A phenylalanine lies on one of the target's helices, next to a strand near the start of the chain, and the binder sits across both elements. The target is the putative N-acetyltransferase YjcF from Planctomycetes bacterium Pan216, and the binder is a 68-residue minibinder.

Target sequence: MLKGMNTLTLEWIDRPECLRHALAIRREVFIAEQAVPEEIEIDEHDAAPLTSSRVRHALASILGNPAGTARMLLPSDQDQLVRVGRVAVRQPHRGQGLGTALMRFAQDEARGLGYSGVTVAAQVIVRDFYERLGYVPRGEVFVEADIDHLWMDLRFDGDRGSRE

Starting binder: QLLKDLDPDAETQFDLEDPEEARELAREARRRGLRVRVKTHYNLEDGSQIIEITISPNPGGYRPYRPR

Computed backbone of the complex, before any changes:
Amino acid sequence: MLKGMNTLTLEWIDRPECLRHALAIRREVFIAEQAVPEEIEIDEHDAAPLTSSRVRHALASILGNPAGTARMLLPSDQDQLVRVGRVAVRQPHRGQGLGTALMRFAQDEARGLGYSGVTVAAQVIVRDFYERLGYVPRGEVFVEADIDHLWMDLRFDGDRGSRE
Amino acid sequence: QLLKDLDPDAETQFDLEDPEEARELAREARRRGLRVRVKTHYNLEDGSQIIEITISPNPGGYRPYRPR
């Protein structure tokens, strides 16, 4: 416990109360601010994630206060890429690198679990954010929910990172 | 190494600075069938990082599913 420290904490959610915080952040950011319909924002991966081997939810907290979240979908085939999405940071905490920290937290977990990398279905308008993290576009722009999207991939080279 | 004297009936916490060491600890604990919880803490004043690995015996509640 780092109680005496002025900290940003990132964790994979394993208790229902923390999941409720993560979903509240998504409702605030996507539904309230961005007017995403609830039936699109909340999907089957949110129904019983704590009993699933295929879904992980991350919570970012600043000084113990929930501040951001991300969701990671784990394919059964480790030769595939994990899918990260639903990245949300509460308005008072934006501009402080929490989105980057959440993505790196997910990337570290995917690497530790033996996956080949991470993929995102990024809105084209936020392409630069993912490119700064080393993600590379794949395929053509596609439309989902009337918004332009692009798959972007980060492939790991850590297990083969030796130059020798 | 870190797991040599582990009490299999208790919850044990390790605080590590090296992400590669943390991943290896977590992987080995999972291979032993233990519950692993990962939290990463960043000190906002100096930018230092601590990776908190909590290892515990058979869980009484939810845990991540292991691949078959």
């Amino acid at each position: 416990m780092l109680k005496g420290m002025n900290t940003l904490t990132l964790e994979w959610i394993d208790r229902p109360e923390c999941l409720r915080h993560a979903l509240a952040i998504r409702r605030e950011v996507f539904i309230a601010e961005q007017a995403v319909p609830e039936e699109i924002e909340i999907d089957e991966h949110d129904a019983a994630p704590l009993t699933s081997s295929r879904v992980r939810h991350a919570l970012a907290s600043i000084l113990g206060n929930p501040a951001g979240t991300a969701r990671m979908l784990l394919p059964s085939d480790q030769d595939q890429l994990v899918r990260v999405g639903r990245v949300a940071v509460r308005q008072p905490h934006r501009g402080q690198g929490l989105g980057t920290a959440l993505m790196r937290f997910a990337q570290d977990e995917a690497r530790g679990l033996g996956y080949s990398g991470v993929t995102v279905a990024a809105q084209v308008i936020v392409r630069d954010f993912y490119e700064r993290l080393g993600y590379v576009p794949r395929g053509e722009v596609f439309v989902e929910a009337d918004i332009d999207h692009l798959w972007m991939d980060l492939r790991f080279d850590g297990d083969r990172g030796s130059r020798e | 190494q870190l797991l040599k004297d582990l009490d299999p009936d208790a919850e044990t916490q390790f605080d590590l600075e090296d992400p590669e060491e943390a991943r290896e600890l977590a992987r080995e604990a999972r291979r032993r069938g233990l519950r692993v919880r990962v939290k990463t803490h960043y000190n906002l004043e100096d930018g230092s990082q601590i990776i908190e690995i909590t290892i515990s015996p058979n869980p009484g509640g939810y845990r991540p599913y292991r691949p078959r």

All structures and binding outcomes here are predictions, with no experimental affinity data behind them.

That phenylalanine is target F105. The binder's second strand pairs with target L8 and L10 through backbone hydrogen bonds, while its first helix faces target D108, E109, R111 and G112. Each design edits the parent, meaning the best binder so far. Edited positions always belong to the binder.

## Design 1

Problem: On the first helix, R23 forms a salt bridge with target D108 and lies against R111 and G112. Strand residue T40 pairs with target L10 and touches F105. Y65 grazes target S52, and E24 has no steady contact. Would R23W, E24R, T40A and Y65V hurt binding?

Solution: No, they should help, according to the prediction, and this becomes the parent. The pose shifts, W23 packs against target D108 and R111, and A40 keeps the threonine's contacts. R24 and V65 have no steady partner. Replacing an arginine near another positive charge may help, but the edits share the credit.

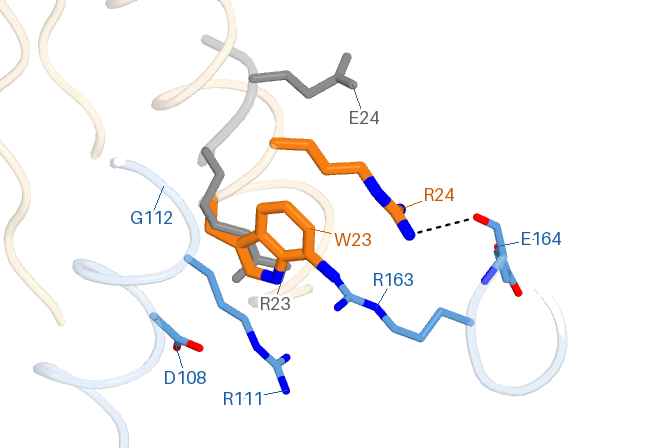
R23W and E24R near target D108, R111 and G112, with old side chains gray, new ones orange and target residues blue. Each close-up shows one of several predicted models, with close polar atoms joined by dashes; the text counts only contacts that most of the models share.

## Design 2

Problem: W23 rests on target D108 and R111, and A40 meets target L10 and F105. L34 and E52 have no steady contact. Are W23R, L34F, A40V and E52R likely to harm binding?

Solution: Yes, they are predicted to be very harmful, and the parent stays. No reliable pose emerges, so there are no new contacts to explain the loss.

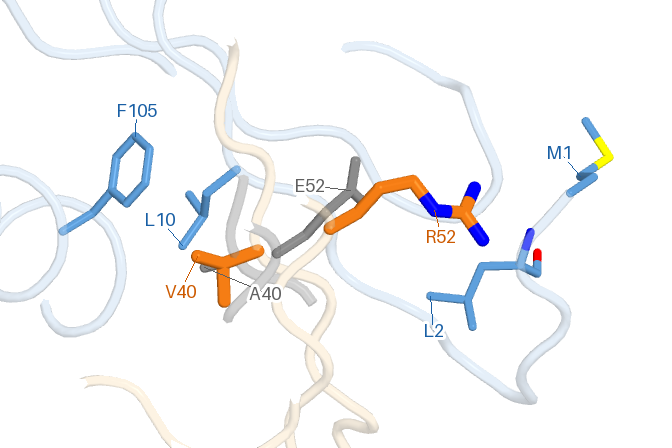
A40V and E52R, with target M1, L2, L10 and F105.

## Design 3

Problem: The ring of W23 covers target D108 and R111. Does W23A alone improve predicted binding?

Solution: No, it makes it worse. A23 only brushes target D108 and G112. A methyl group probably cannot replace the broad packing surface of tryptophan, which is kept.

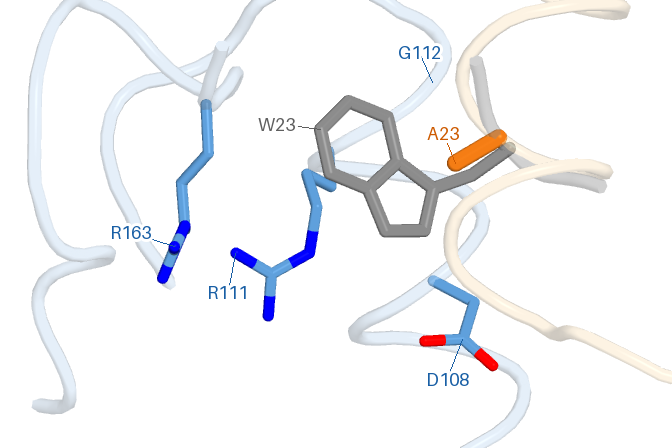
W23A beside target D108, R111 and G112.

## Design 4

Problem: On the pairing strand, K39 touches target E11, H41 hydrogen-bonds to target T9, and N43 grazes target N6. Helix residue E20 has no steady contact. Does the E20H, K39A, H41R, N43I variant bind more tightly than the parent?

Solution: No, it is expected to bind far less tightly and is dropped. It has no dependable pose. Changing three strand residues may disturb the pairing, but no single edit can be blamed.

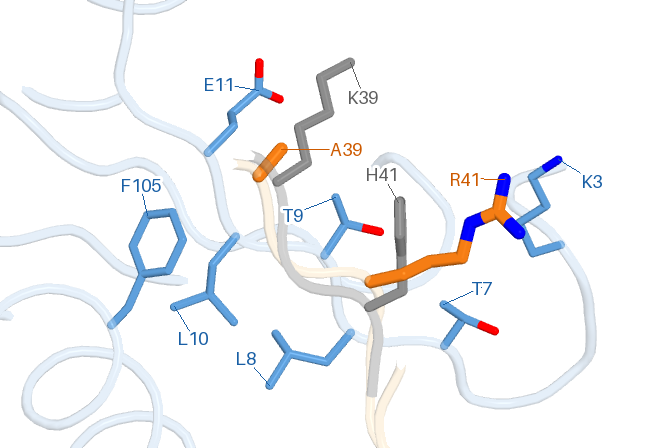
K39A and H41R, laid onto the parent's pose, near target T9 and E11.

## Design 5

Problem: R27, on the first helix, lies against target G112. Would R27D hurt binding?

Solution: Yes, it is predicted to hurt, so R27 stays. D27 still touches target G112, and the contacts do not explain the loss. Possibly a negative charge is unwelcome near the exposed carbonyls at the end of the target's helix.

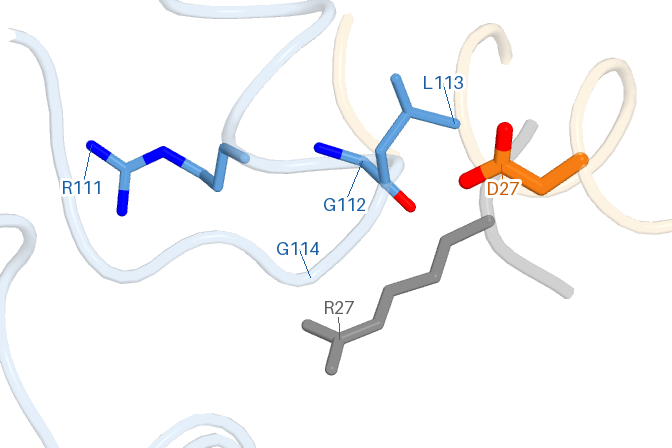
R27D beside target R111, G112, L113 and G114.

## Design 6

Problem: E45, in the loop after the pairing strand, only just reaches target N6. Is E45R likely to harm binding?

Solution: No, it is predicted to be beneficial, and this becomes the parent. The pose shifts, yet R45 has no steady target contact. The benefit may be indirect, through overall charge or loop shape.

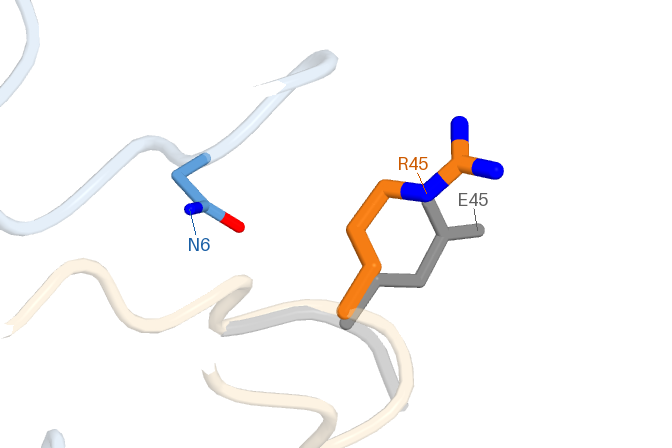
E45R near target N6.

## Design 7

Problem: W23 still packs against target D108 and R111. Does W23R, which restores the starting residue, improve predicted binding?

Solution: No, it makes it much worse, and W23 stays. R23 regains the salt bridge with target D108 but also sits near the positive R111. The pose shifts, and the binder loses the packing of R27 on target G112 and of A40 on target L10. The salt bridge apparently cannot offset the repulsion and the missing ring.

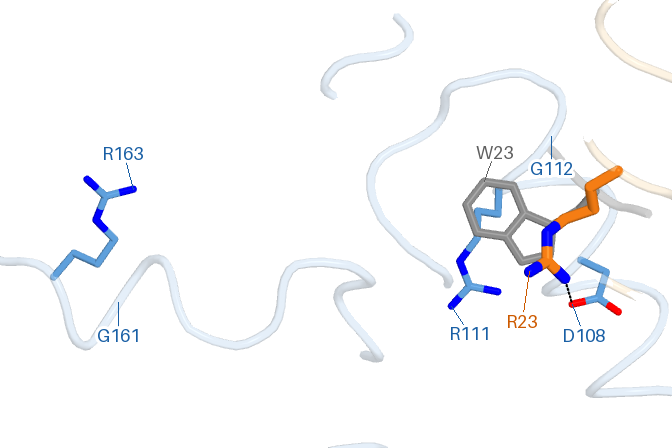
W23R beside target D108, R111 and G112.

## Design 8

Problem: H41 touches target K3 and hydrogen-bonds to T9. Y42 pairs with target L8, which loop residue L44 also touches, and E52 has no steady contact. Does the H41L, Y42F, L44I, E52I variant bind more tightly than the parent?

Solution: No, about as tightly in the prediction, so the parent stays. In a shifted pose, L41 meets target L2, T7 and T9, F42 keeps the pairing, and I44 adds a backbone hydrogen bond to target N6. Binder I50 reaches target M1, while K39 leaves target E11. Gains and losses may cancel.

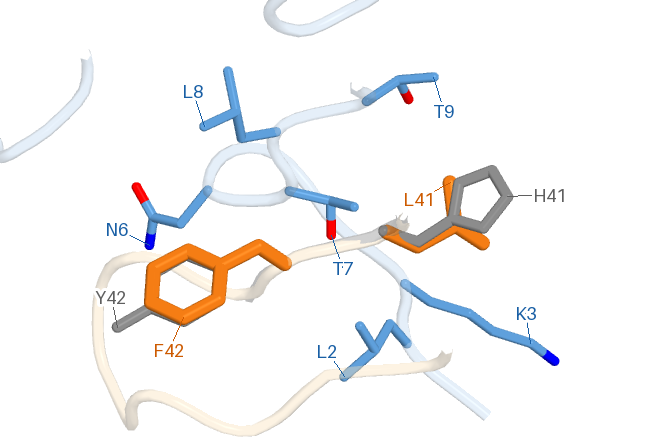
H41L and Y42F along target N6, T7, L8 and T9.

## Design 9

Problem: H41 lies against target K3 and T9, with a hydrogen bond to the latter. Would H41F alone hurt binding?

Solution: No, it is actually predicted to help, and this becomes the parent. F41 packs against the same residues without the hydrogen bond. A larger, nonpolar ring probably suits the threonine's methyl group and the lysine's carbon chain better.

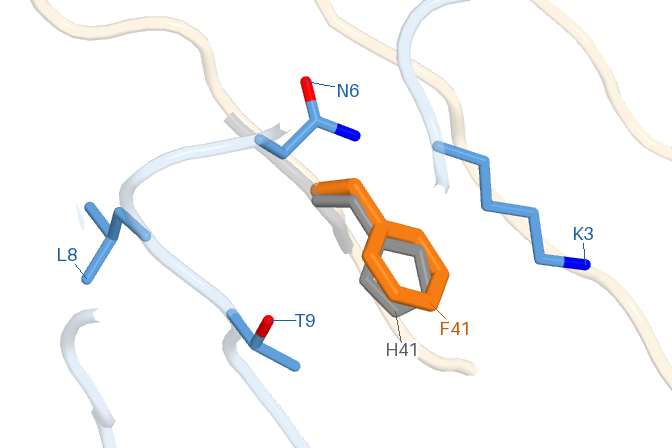
H41F beside target K3 and T9.

## Design 10

Problem: R27 touches target G112 and hydrogen-bonds to the backbone of target R111. Y42 pairs with target L8 and touches L8 and L10. Loop residues R63 and R66 have no steady contact. Are R27Y, Y42I, R63P and R66K likely to harm binding?

Solution: No, the prediction finds them beneficial, and all are carried forward. Y27 lies across target G112 and G114, I42 keeps its contacts with target L8, and P63 and K66 have no steady partner. Glycines leave backbone exposed for a flat ring to cover, which may contribute, though no edit is tested alone.

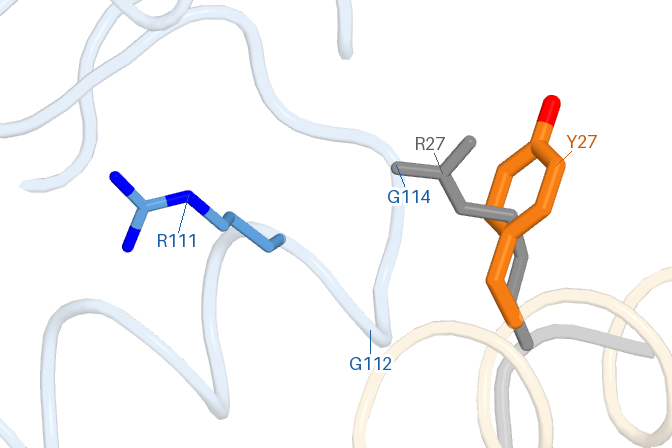
R27Y beside target R111, G112 and G114.

## Design 11

Problem: W23 covers target D108 and R111, and A40 packs against target L10 and F105. R24 and K66 have no steady contact. Do the reversions W23R, R24E, A40T and K66R improve predicted binding?

Solution: No, they make it far worse and are dropped. R23 again meets both target charges, T40 keeps the alanine's contacts, R66 reaches target Q78, and E24 has no steady partner. Y27 loses target G114, and binder R30 loses its hydrogen bond to the backbone of target G112. Design 7 makes W23R the main suspect.

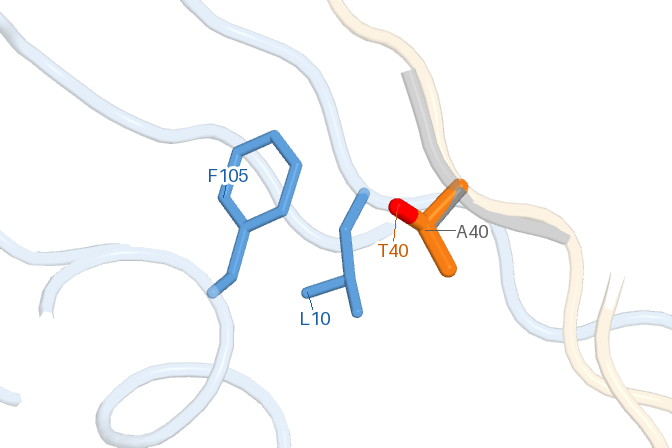
A40T beside target L10 and F105.

## Design 12

Problem: W23 packs against target D108 and R111, and A40 against target L10 and F105. Helix residue A26 grazes target G112, and L6 has no steady contact. Does the L6V, W23Y, A26S, A40S variant bind more tightly than the parent?

Solution: No, it is modelled to bind about as tightly, and the parent stays. The contacts at these positions are unchanged. Tyrosine seems able to stand in for tryptophan, and serine for the similarly small alanine.

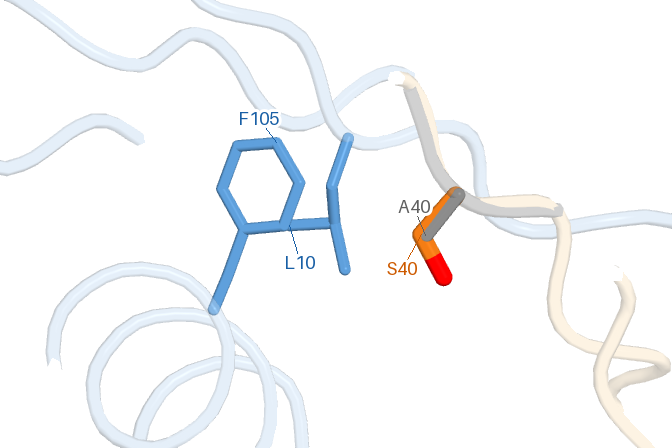
A40S beside target L10 and F105.

## Design 13

Problem: K39 lies on target T9 and E11, and I42 pairs with and packs against target L8. N43 grazes target N6, and loop residue Y62 grazes target S53 and R54. Would K39F, I42M, N43S and Y62G hurt binding?

Solution: Yes, they are predicted to hurt badly and are dropped. F39 and S43 keep the old contacts, while G62 has no steady partner. M42 retains the backbone pairing but packs against target A101 instead of L8. That change, or losing a positive charge beside target E11, could matter, but the causes cannot be separated.

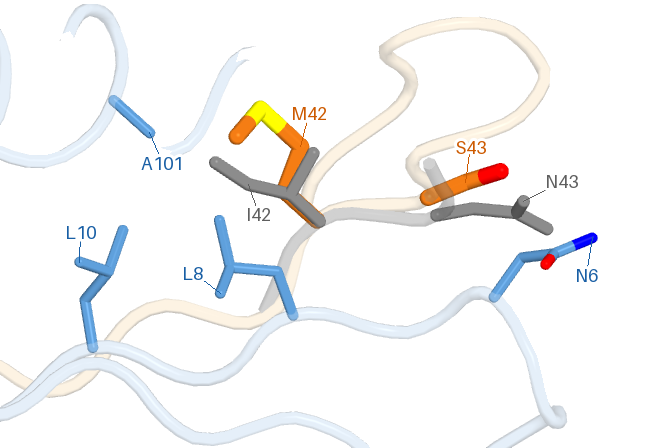
I42M and N43S near target N6, L8, L10 and A101.

## Design 14

Problem: Helix residue R30 forms a salt bridge with target E109, hydrogen-bonds to the backbone of G112, touches L113 and sits near R56. F41 rests on target T9. L44 pairs with target N6 and packs against N6, L8 and I62. R24 has no steady contact. Are R24K, R30Q, F41R and L44A likely to harm binding?

Solution: Yes, the predicted harm is large, and the parent stays. No trustworthy pose is found. Glutamine cannot form the salt bridge, arginine replaces a nonpolar ring, and alanine offers little packing, so several losses may combine.

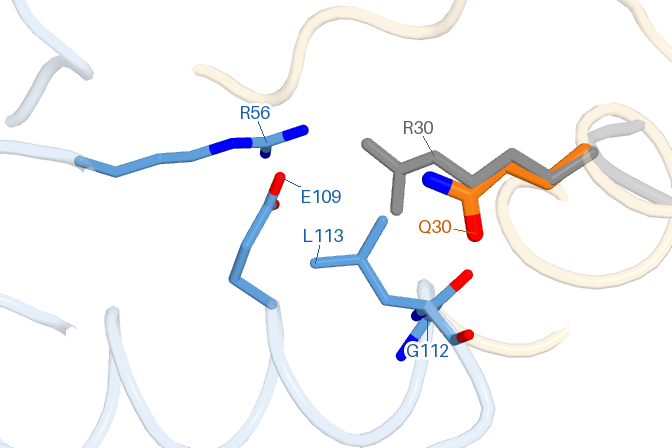
R30Q, laid onto the parent's pose, near target R56, E109, G112 and L113.

## Design 15

Problem: W23 spans target D108 and R111. Does the uncharged, polar W23Q improve predicted binding?

Solution: No, it makes it much worse, so W23 stays. Q23 hydrogen-bonds to target D108 but no longer packs against R111. Binder R37 gains a salt bridge with target D14, while R30 loses its bond to target G112. Since glutamine carries no charge, the missing ring seems to matter apart from any repulsion.

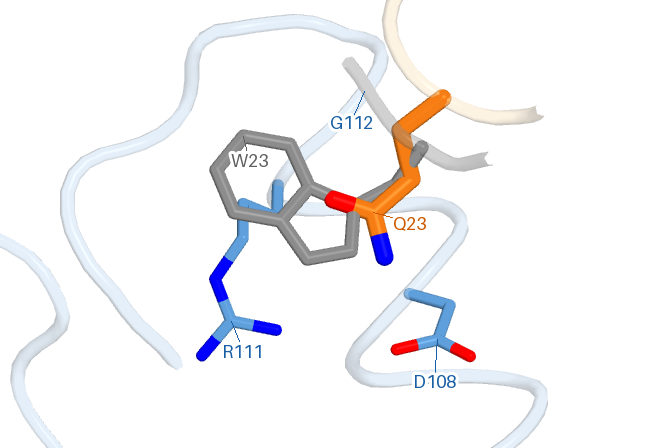
W23Q beside target D108, R111 and G112.

## Design 16

Problem: W23 rests on target D108 and R111, and I42 on target L8. The terminal R68 brushes target R163 and E164, and R24 has no steady contact. Does the W23D, R24H, I42Y, R68H variant bind more tightly than the parent?

Solution: No, far less tightly by prediction, and it is dropped. D23 forms a salt bridge with target R111 but sits near the negative D108. Y42 packs against target L8 and L10, H68 grazes target Q78 and D79, and H24 has no steady partner. W23D is the likeliest cause, since either charge here meets a like charge.

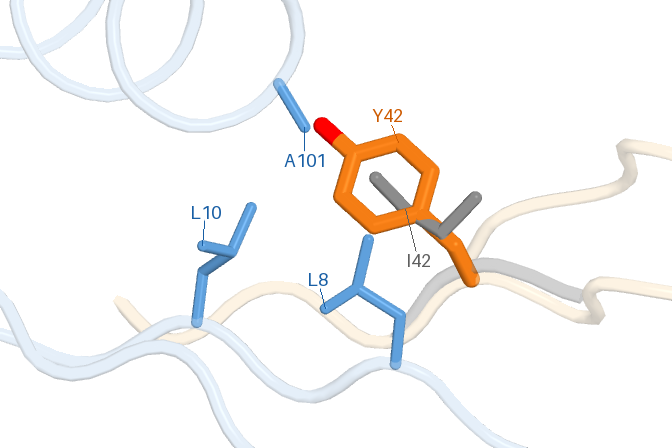
I42Y beside target L8, L10 and A101.

## Design 17

Problem: W23 covers target D108 and R111, and A26 grazes target G112. I42 and L44 both pack against target L8, with L44 also reaching N6 and I62. Would W23D, A26Y, I42S and L44Q hurt binding?

Solution: Yes, they are predicted to hurt greatly, and the parent stays. No reliable pose forms. Polar replacements probably weaken packing on both helix and strand, and tyrosine may crowd position 26, but the effects cannot be told apart.

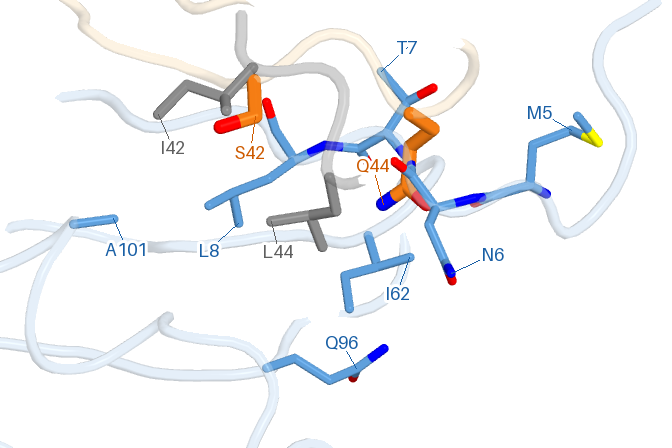
L44Q and I42S, laid onto the parent's pose, near target N6, L8 and I62.

## What this target wants

Design 10 is the best overall. It is predicted to bind far better than the starting binder, with a confidently modelled interface.

Final binder: QLLKDLDPDAETQFDLEDPEEAWRLAYEARRRGLRVRVKAFINLRDGSQIIEITISPNPGGYPPVKPR

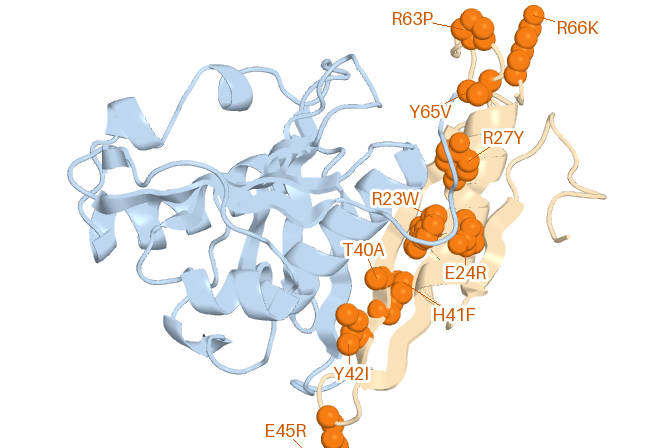
The whole final complex, with the target pale blue, the binder pale orange and side chains that differ from the start as orange spheres.

On the binder's helix, the predictions favor an aromatic ring at position 23 over target D108 and R111. Tryptophan has the best support, and tyrosine appears tolerated. Y27 covers target G112 and G114, and R30 reaches target E109 and the G112 backbone, though neither choice is isolated by a single edit.

Along the strand and the loop after it, the predictions favor keeping backbone bonds from positions 40, 42 and 44 to target L10, L8 and N6. V38 and a small residue at 40 sit against target F105, K39 lies by target E11, and nonpolar residues at 42 and 44 cover target L8. Single edits support phenylalanine at 41, over target T9, and arginine at 45, despite its lack of a steady contact.

The predictions argue against alanine, glutamine or a charged residue at 23, and against aspartate at 27. Arginine at 41 and small or polar residues at 44 also look risky, although they appear only alongside other edits.